# Mutating an antibody Fv against a Nitrospira DUF5615 protein

The target, a DUF5615 domain-containing protein from Nitrospira sp.: MRARGIDAHNVYDLRQQGWSDAALLQSSAANGRVFVTHNIRDFMALHHTYLAQGRFHAGIVVTPMRPIGTLLTRLMTLHETTTVEEMSNTLRFL

The starting antibody Fv: VH: QVQLQQSGAELARPGASVKLSCKATGYTSAENIAQWVKQRPGQGMEWIGAISVNTGLTRYTQKFKGKATLTADKSSSTAFMQLRSLASEDSAVYYCARPDYDDDKYYWEYWGQGTTLTVSS VL: QAVVTQESALTTSPGETVTLTCRSSTGAVTTSNFPNWVQEKPDHLFTGLIGGTSNRAPGVPARFSGSLIGDKAALTITGAQTEDEAIYFCALSLGSLWVFGGGTKLTVL

A model of the two together, with the target as the first chain:
């Protein structure tokens, strides 16, 4: 079963100016979308806060800064190999 | 104004199943989380679990795994709880609640009126 | 399994300060447990008072305050009023699960 809701939407959202990291994650969580970031420390802390509050997110993917084409290729592979259930409430390194 | 409307009182026999509902109006939380609590007379409150109404993701206390099943209808902002294999200890008032929160605060802010379930032999 | 323990009953008088406590069987209560206080009045009227240790929910009177005292969460009512007679529940997040205490019946005489 492929992970539903993994797409490039959250890569686009990372380019939006003025939103806090917490607001960006909340938006992706509310829409059932995987969140993609290069900011390991801040999103590890947010992930732990979500778990401690008993909240839900659709998954967080942490990646080094990469050319966008390389990043999209790896995200497509993740989408093809990971279910919604496997991604939800997890933080992964890509 | 946020209102949580729960379904009406239920009378059931041992071994039956019931499905309780909780509809939110005016609730604009982005994550749309619904929580369920059991209260028996003279006893405290037990947290059953929570569901994301938007995504269907659930979390349960171990005691209620296999007893309770949480579902939701996103379009109506309605959360449901099915209780199976009913027994006398399932007789209680069941509440739904919807939180308000941000990263450093979490409030059990909005509560439904409760649904009384009576399981009689 | 985790147990949250509260005083079963407390009695106070109008104008007095009273403190309710909330203890966890798993260890000291910290801000990471997001301590909550909820008031139940007759006819199953529930009101959230305090969330995340010390934060009053909107519209809650200033006489209600939350804190950590030693290993416990605490709800303090400074200048109790007769309408504060109610049952007060503590809720803690323990391991992504919420656990409620048994509730404290506060009598204001």
């Amino acid at each position: 079963m492929r992970a539903r809701g993994i797409d490039a939407h959250n890569v686009y959202d990372l380019r939006q100016q003025g939103w806090s990291d917490a607001a960006l994650l909340q938006s992706s969580a509310a829409n059932g979308r995987v969140f993609v970031t290069h900011n390991i420390r801040d999103f590890m802390a947010l992930h732990h806060t979500y778990l401690a509050q008993g909240r839900f997110h659709a998954g967080i993917v942490v990646t080094p800064m990469r050319p966008i084409g390389t990043l999209l290729t790896r995200l497509m592979t993740l989408h093809e190999t990971t279910t919604v259930e496997e991604m939800s409430n997890t933080l992964r390194f890509l | 104004q946020v209102q949580l409307q729960q379904s009406g009182a239920e009378l059931a026999r041992p071994g039956a199943s019931v499905k309780l509902s909780c509809k939110a109006t005016g609730y604009t939380s982005a994550e749309n989380i619904a929580q369920w609590v059991k209260q028996r007379p003279g006893q405290g409150m037990e947290w059953i679990g929570a569901i994301s109404v938007n995504t269907g993701l659930t979390r349960y206390t171990q005691k209620f795994k296999g007893k309770a099943t949480l579902t939701a209808d996103k379009s109506s902002s309605t959360a449901f709880m099915q209780l199976r294999s009913l027994a006398s200890e399932d007789s209680a008032v069941y509440y739904c609640a919807r939180p308000d929160y941000d990263d450093d605060k979490y409030y059990w802010e909005y509560w439904g009126q409760g649904t009384t379930l009576t399981v009689s032999s | 399994q985790a147990v949250v323990t509260q005083e079963s009953a407390l009695t106070t008088s109008p104008g007095e300060t009273v403190t309710l406590t909330c203890r966890s069987s798993t260890g000291a209560v910290t801000t990471s447990n997001f301590p909550n206080w909820v008031q139940e009045k007759p006819d199953h009227l529930f009101t959230g008072l305090i969330g995340g240790t010390s934060n009053r929910a909107p519209g809650v009177p200033a006489r209600f305050s939350g804190s950590l005292i030693g290993d416990k969460a605490a709800l303090t009512i400074t200048g109790a009023q007769t309408e504060d007679e109610a049952i007060y529940f503590c809720a803690l997040s323990l391991g992504s699960l919420w656990v409620f205490g048994g509730g404290t019946k506060l009598t204001v005489l």

The site comprised a helical stretch around target Q26 and A30, a second helix ending in L51, A52 and Q53, the following loop from G54 to H57, and nearby S88. The heavy chain surrounded R55 and F56, while the light chain met the end of the second helix.

All structures and binding effects described here came from computation rather than experiment. Numbering is sequential along each chain. Antibody residues are marked heavy or light, and unmarked residues belong to the target. Each mutant was compared with its parent, the best design up to that point.

## 1. Heavy E31D/S52N

Heavy E31D/S52N scored far below the starting design. Heavy E31 had formed a salt bridge with R55 and a hydrogen bond with Y50, while heavy S52 lay against F56. The mutant could not be placed reliably on the target, so the cause remained unclear.

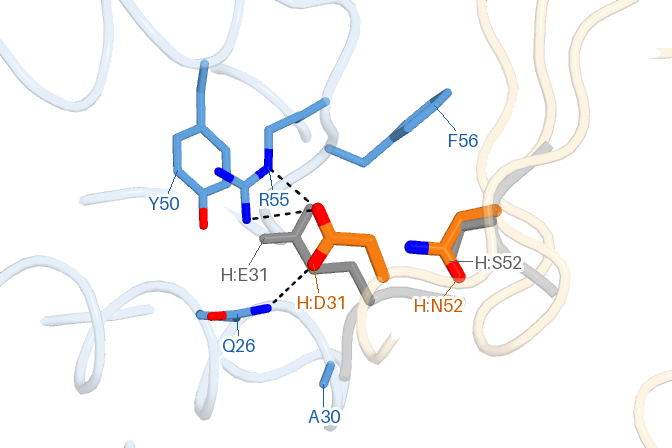
Heavy E31D/S52N near Q26, Y50, R55 and F56, with old side chains gray, new ones orange and target residues blue. Each close-up shows one of several predicted models, with close polar atoms joined by dashes; only those that persist from model to model count as bonds in the text.

## 2. Light S93D/W98I

With light S93D/W98I, the modelled interaction became much weaker. The original CDR-L3 residues had hydrogen-bonded to the backbone of A52 and Q53, respectively. No dependable binding geometry emerged, but aspartate may have been repelled by carbonyl oxygens at the helix end.

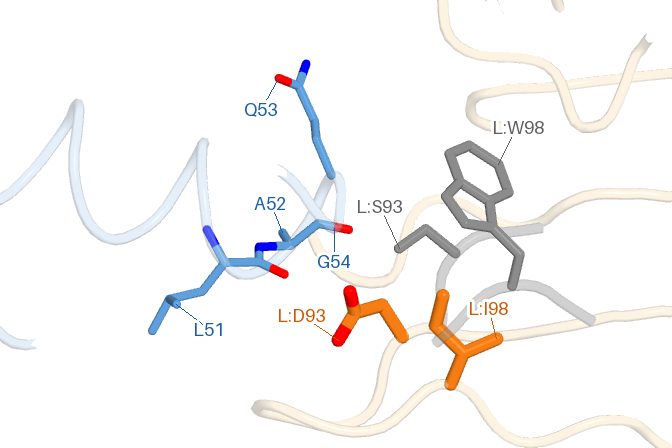
Light S93D/W98I beside target A52 and Q53.

## 3. Heavy E31L/Y106N

Heavy E31L/Y106N fell far below the parent. It removed both the charge paired with R55 and an aromatic ring resting on Q53 and R55. Losing two partners of that arginine may have been too costly, although the mutant's placement was too uncertain to tell.

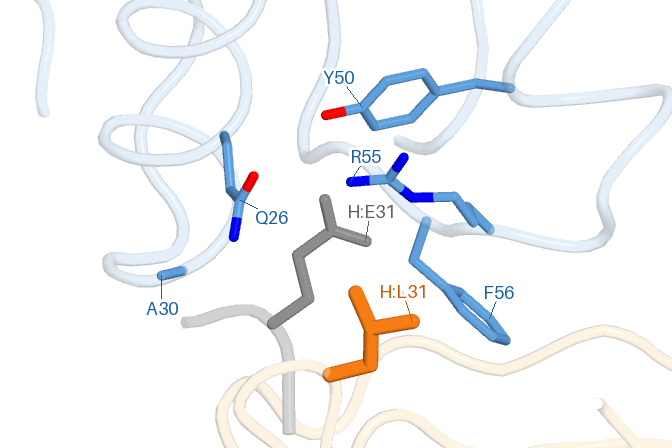
Heavy E31L with target Q26, Y50 and R55.

## 4. Heavy A30I/E31D and light S96G

Heavy A30I/E31D with light S96G strengthened the modelled interaction, and this mutant became the parent. Heavy I30 offered Q26 a larger nonpolar surface, while heavy D31 kept the R55 salt bridge and hydrogen-bonded to Q26 instead of Y50. Light G96 bonded to L51 backbone to backbone, an approach that glycine's flexibility may have eased. No single mutation could be credited.

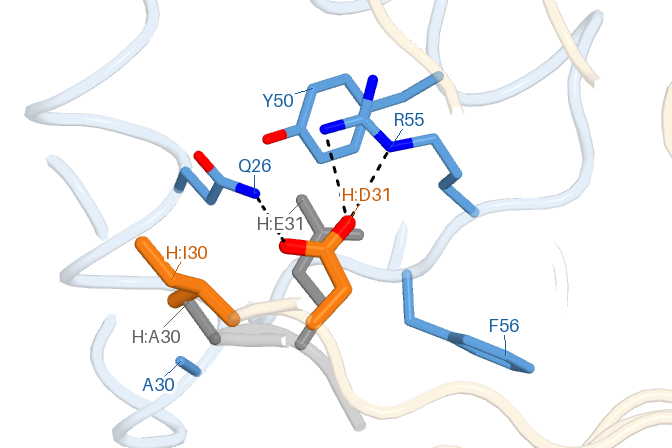
Heavy A30I/E31D near target Q26, Y50 and R55.

## 5. Light G96N/W98F

Light G96N/W98F scored about level with the parent and was not kept. Light N96 rested against L51 without the backbone bond, and light F98 packed on Q53, which the parent's tryptophan only grazed. Heavy R59 shifted its bonding from the G54 and R55 backbone to that of L51, so gains and losses may have cancelled.

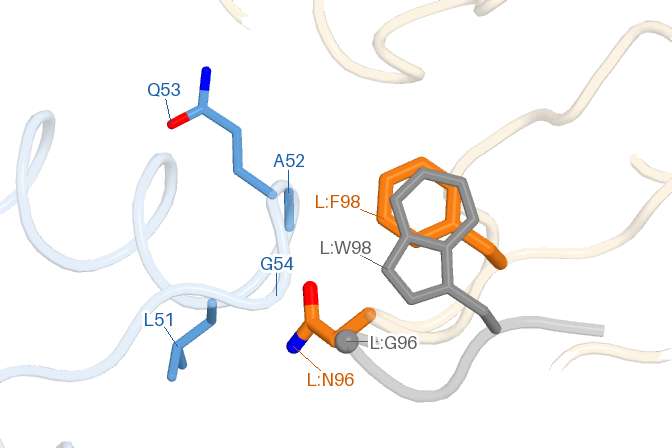
Light G96N/W98F beside target L51 and Q53.

## 6. Heavy I33L/L57I

The modelled interaction weakened sharply with heavy I33L/L57I. Heavy position 33 kept F56 but lost R55, while heavy position 57 still touched F56 and S88. These modest contact changes did not explain so large a drop from merely moving two side-chain branches.

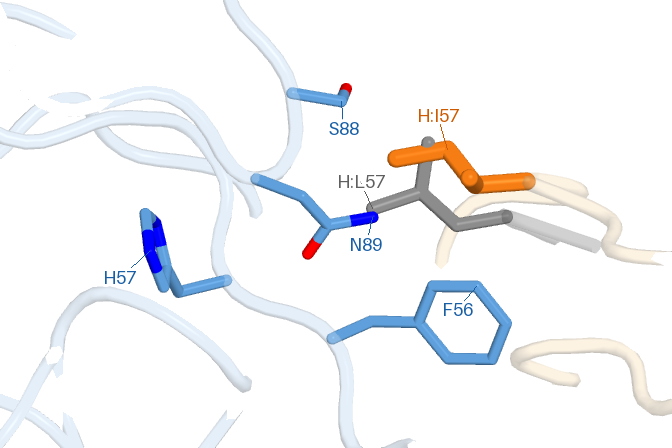
Heavy L57I near target F56 and S88.

## 7. Heavy L57I/T58I

Heavy L57I/T58I also scored far below the parent. Both positions kept their contacts, but neighboring heavy R59 lost its hydrogen bonds to the G54 and R55 backbone. Two poor mutants now shared heavy L57I, suggesting that a β-branched residue fitted badly there, though it was never tested alone.

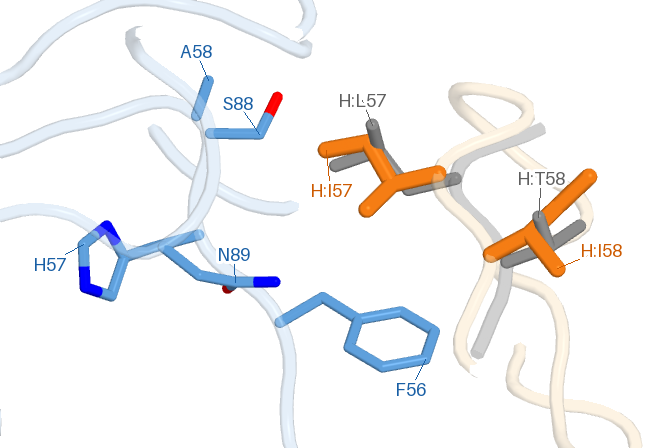
Heavy L57I/T58I with target F56, H57 and S88.

## 8. Heavy L57Q and light W98Y

Heavy L57Q with light W98Y scored above the parent, and both mutations were carried forward. Glutamine preserved leucine's packing on F56 while adding hydrogen bonds to S88 and the H57 backbone. Tyrosine turned a marginal contact with Q53 into packing and a backbone hydrogen bond. Each apparently supplied a polar tip where the target had a partner available.

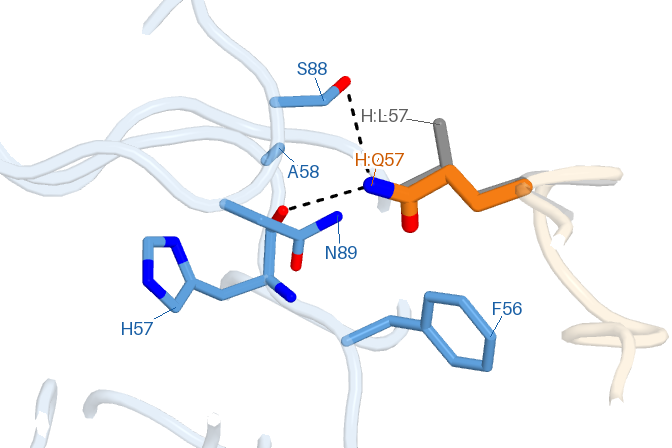
Heavy L57Q beside target F56, H57 and S88.

## 9. Heavy S52R/Y101W

Heavy S52R/Y101W made the modelled interaction weaker. Arginine reached beyond F56 to target A30 and the A29 backbone, and tryptophan touched Q53 as well as R55, but heavy D31 lost its bond to Q26. The added bulk may have disturbed the fit despite making new contacts.

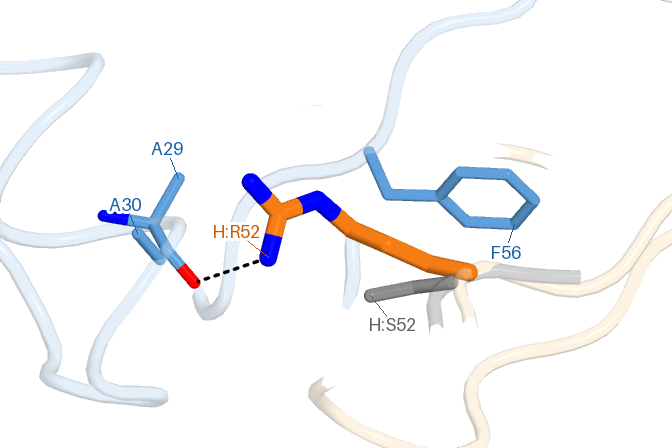
Heavy S52R among target A29, A30 and F56.

## 10. Heavy D31A/T58N

Heavy D31A/T58N left the modelled interaction essentially unchanged, and the parent stayed. Alanine gave up the Q26 hydrogen bond and R55 salt bridge, while heavy position 58 remained at the fringe of F56. Those polar contacts perhaps earned little more than the cost of displacing water.

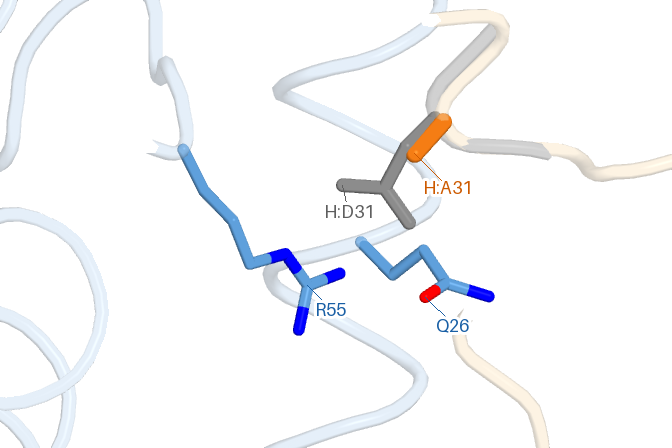
Heavy D31A with target Q26 and R55.

## 11. Heavy Q57K/Y101R

Heavy Q57K/Y101R scored far below the parent. The glutamine had bonded to H57 and S88, and the tyrosine had lain against R55. Repulsion between the new arginine and R55 was plausible, but there was no trustworthy model of the complex to confirm it.

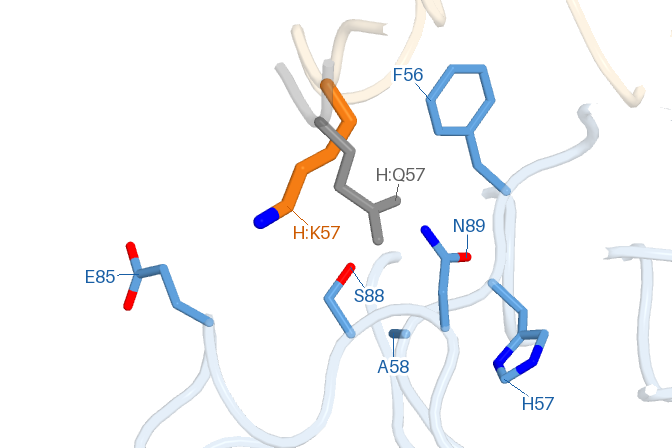
Heavy Q57K near target F56, H57 and S88.

## 12. Light S93I/G96D

Light S93I/G96D greatly weakened the modelled interaction. Isoleucine traded the A52 backbone bond for packing on Q53, aspartate made no lasting contact in place of the L51 bond, and light Y98 lost its bond to Q53. The helix end seemed to favor small residues that allowed close hydrogen bonding.

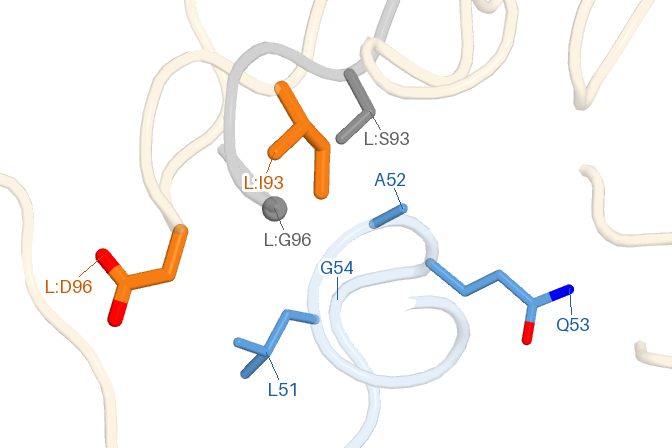
Light S93I/G96D beside target L51, A52 and Q53.

## 13. Heavy Y106L and light Y98L

Heavy Y106L with light Y98L roughly matched the parent's score and was not adopted. The leucines surrendered nearly all the tyrosines' contacts with Q53 and R55. Heavy Y101 gained a bond to the Q53 backbone, which may have compensated.

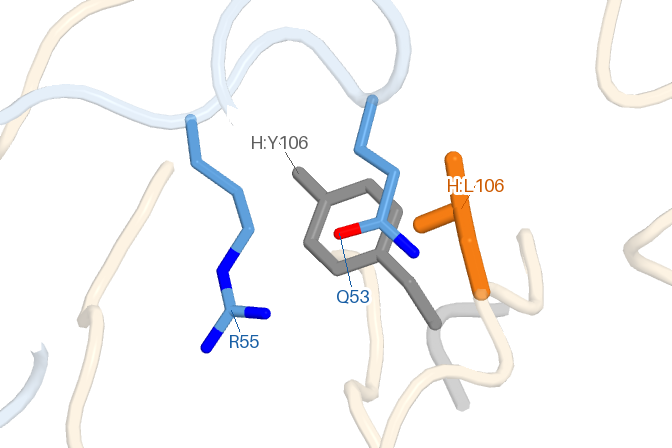
Heavy Y106L with target Q53 and R55.

## 14. Heavy R59K and light G96I

Heavy R59K with light G96I scored below the parent. Lysine kept the charge and F56 packing but lost the G54 and R55 backbone bonds, perhaps because these needed arginine's broader set of donors. Isoleucine lost the L51 bond, so either mutation could have contributed.

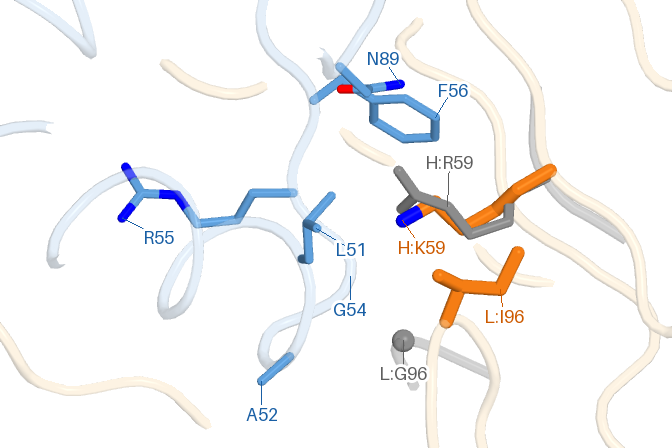
Heavy R59K and light G96I near target L51, G54, R55 and F56.

## 15. Heavy I30F/Y101I

The modelled interaction held about steady with heavy I30F/Y101I, and the parent was retained. The new residues packed on Q26 and R55, respectively, as the old ones had. Both positions appeared to accept more than one hydrophobic shape.

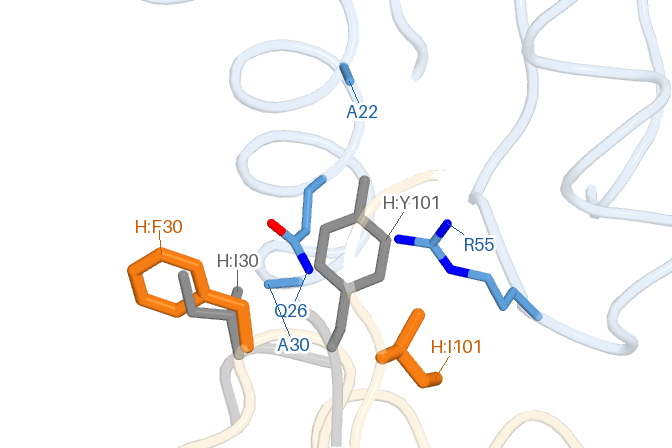
Heavy I30F/Y101I beside target Q26, A30 and R55.

## 16. Heavy D31G/A50Y

Heavy D31G/A50Y dropped far below the parent. The antibody sat differently on the target, with glycine lacking the Q26 and R55 bonds and heavy position 50 meeting L51 and A52 instead of F56. Tyrosine was probably too large for the space alanine had occupied.

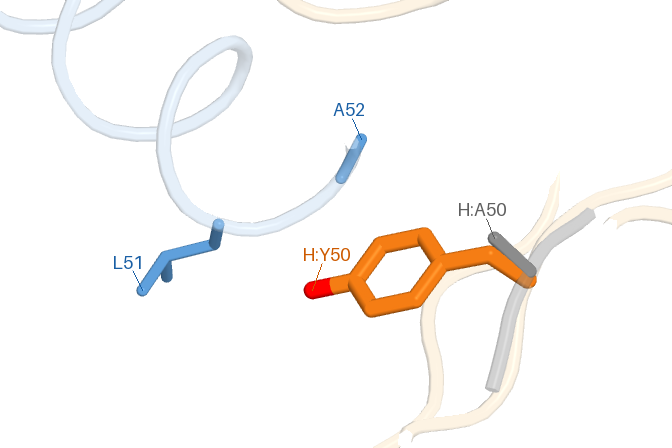
Heavy A50Y near target L51 and A52, with the old binder superimposed on the new pose.

## 17. Heavy D31E and light S32Y

Heavy D31E with light S32Y made the modelled interaction stronger, giving a new parent. The longer glutamate kept the Q26 hydrogen bond and R55 salt bridge and also packed on Q26, while heavy I30 and heavy N54 gained contacts with target A30. Light Y32 only brushed T49 and A52, much as serine had brushed A52. The contacts pointed toward the heavy mutation without isolating its effect.

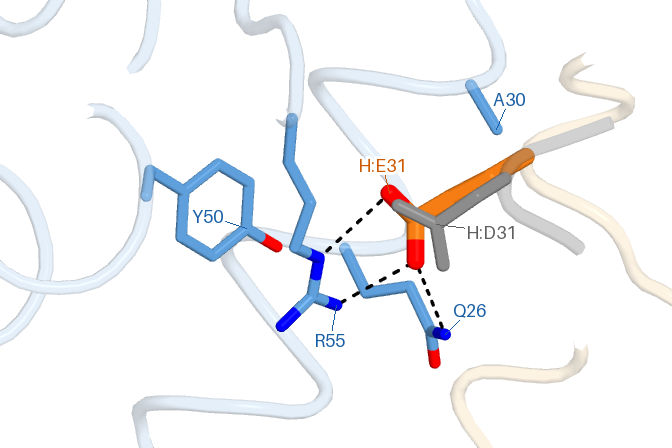
Heavy D31E with target Q26, A30 and R55.

## 18. Heavy Q57L/Y101F and light Y98L

Heavy Q57L/Y101F with light Y98L scored far below the parent. Heavy L57 kept its packing but could not hydrogen-bond to H57 or S88, light L98 lost hold of Q53, and heavy F101 lay against Q53 and R55. Light Y98L had been tolerated in mutant 13, so the loss of glutamine was suspect, as was the loss of a potentially compensating hydroxyl on heavy Y101.

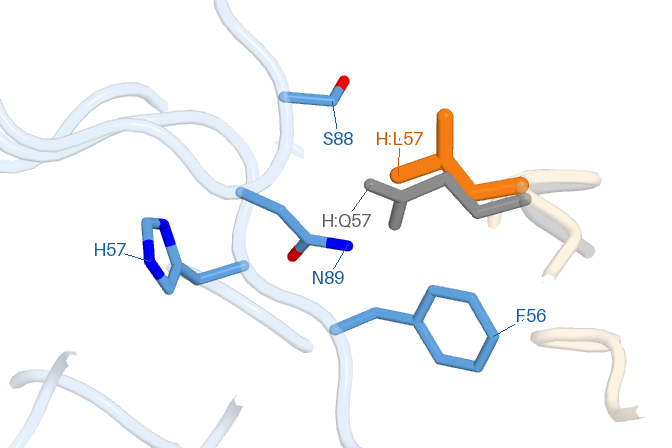
Heavy Q57L beside target F56, H57 and S88.

## What the predictions favored

The best design overall was mutant 17: VH: QVQLQQSGAELARPGASVKLSCKATGYTSIENIAQWVKQRPGQGMEWIGAISVNTGQTRYTQKFKGKATLTADKSSSTAFMQLRSLASEDSAVYYCARPDYDDDKYYWEYWGQGTTLTVSS VL: QAVVTQESALTTSPGETVTLTCRSSTGAVTTYNFPNWVQEKPDHLFTGLIGGTSNRAPGVPARFSGSLIGDKAALTITGAQTEDEAIYFCALSLGGLYVFGGGTKLTVL

It scored far above the start and carried heavy A30I/L57Q and light S32Y/S96G/W98Y, with heavy position 31 restored to glutamate.

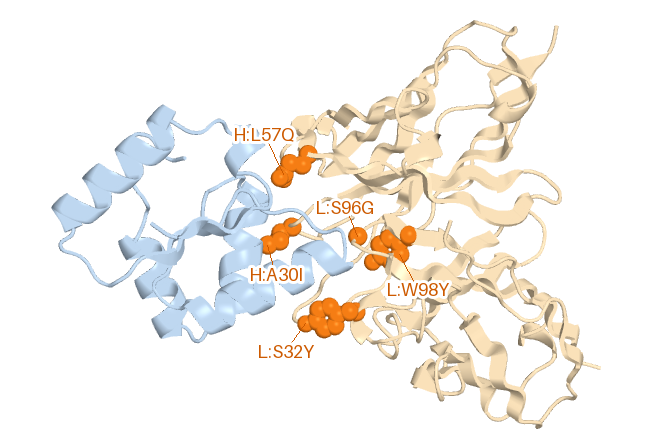
The final complex, with the target pale blue, the binder pale orange and side chains that differ from the start as orange spheres.

The predictions favored a close fit around target F56, surrounded by hydrogen bonds to the target backbone. Heavy I33 and small residues at heavy positions 50 and 52 accommodated the ring. Glutamine at heavy 57 and arginine at heavy 59 packed against it while bonding to the adjoining loop. At the helix end, the preferred set was light S93, light G96 and light Y98, bonding to A52, L51 and Q53, with the ring of light F34 alongside.

Around Q26 and R55, the predictions favored hydrophobic or aromatic residues at heavy 30 and 101 and glutamate at heavy 31, although the salt bridge was dispensable in one mutant. Because mutations always came in groups, the features to avoid remained inferences: bulk at heavy 50 or 52, β-branching at heavy 57, added positive charge at heavy 57 and 101, and acidic or branched hydrophobic residues at light 93 and 96.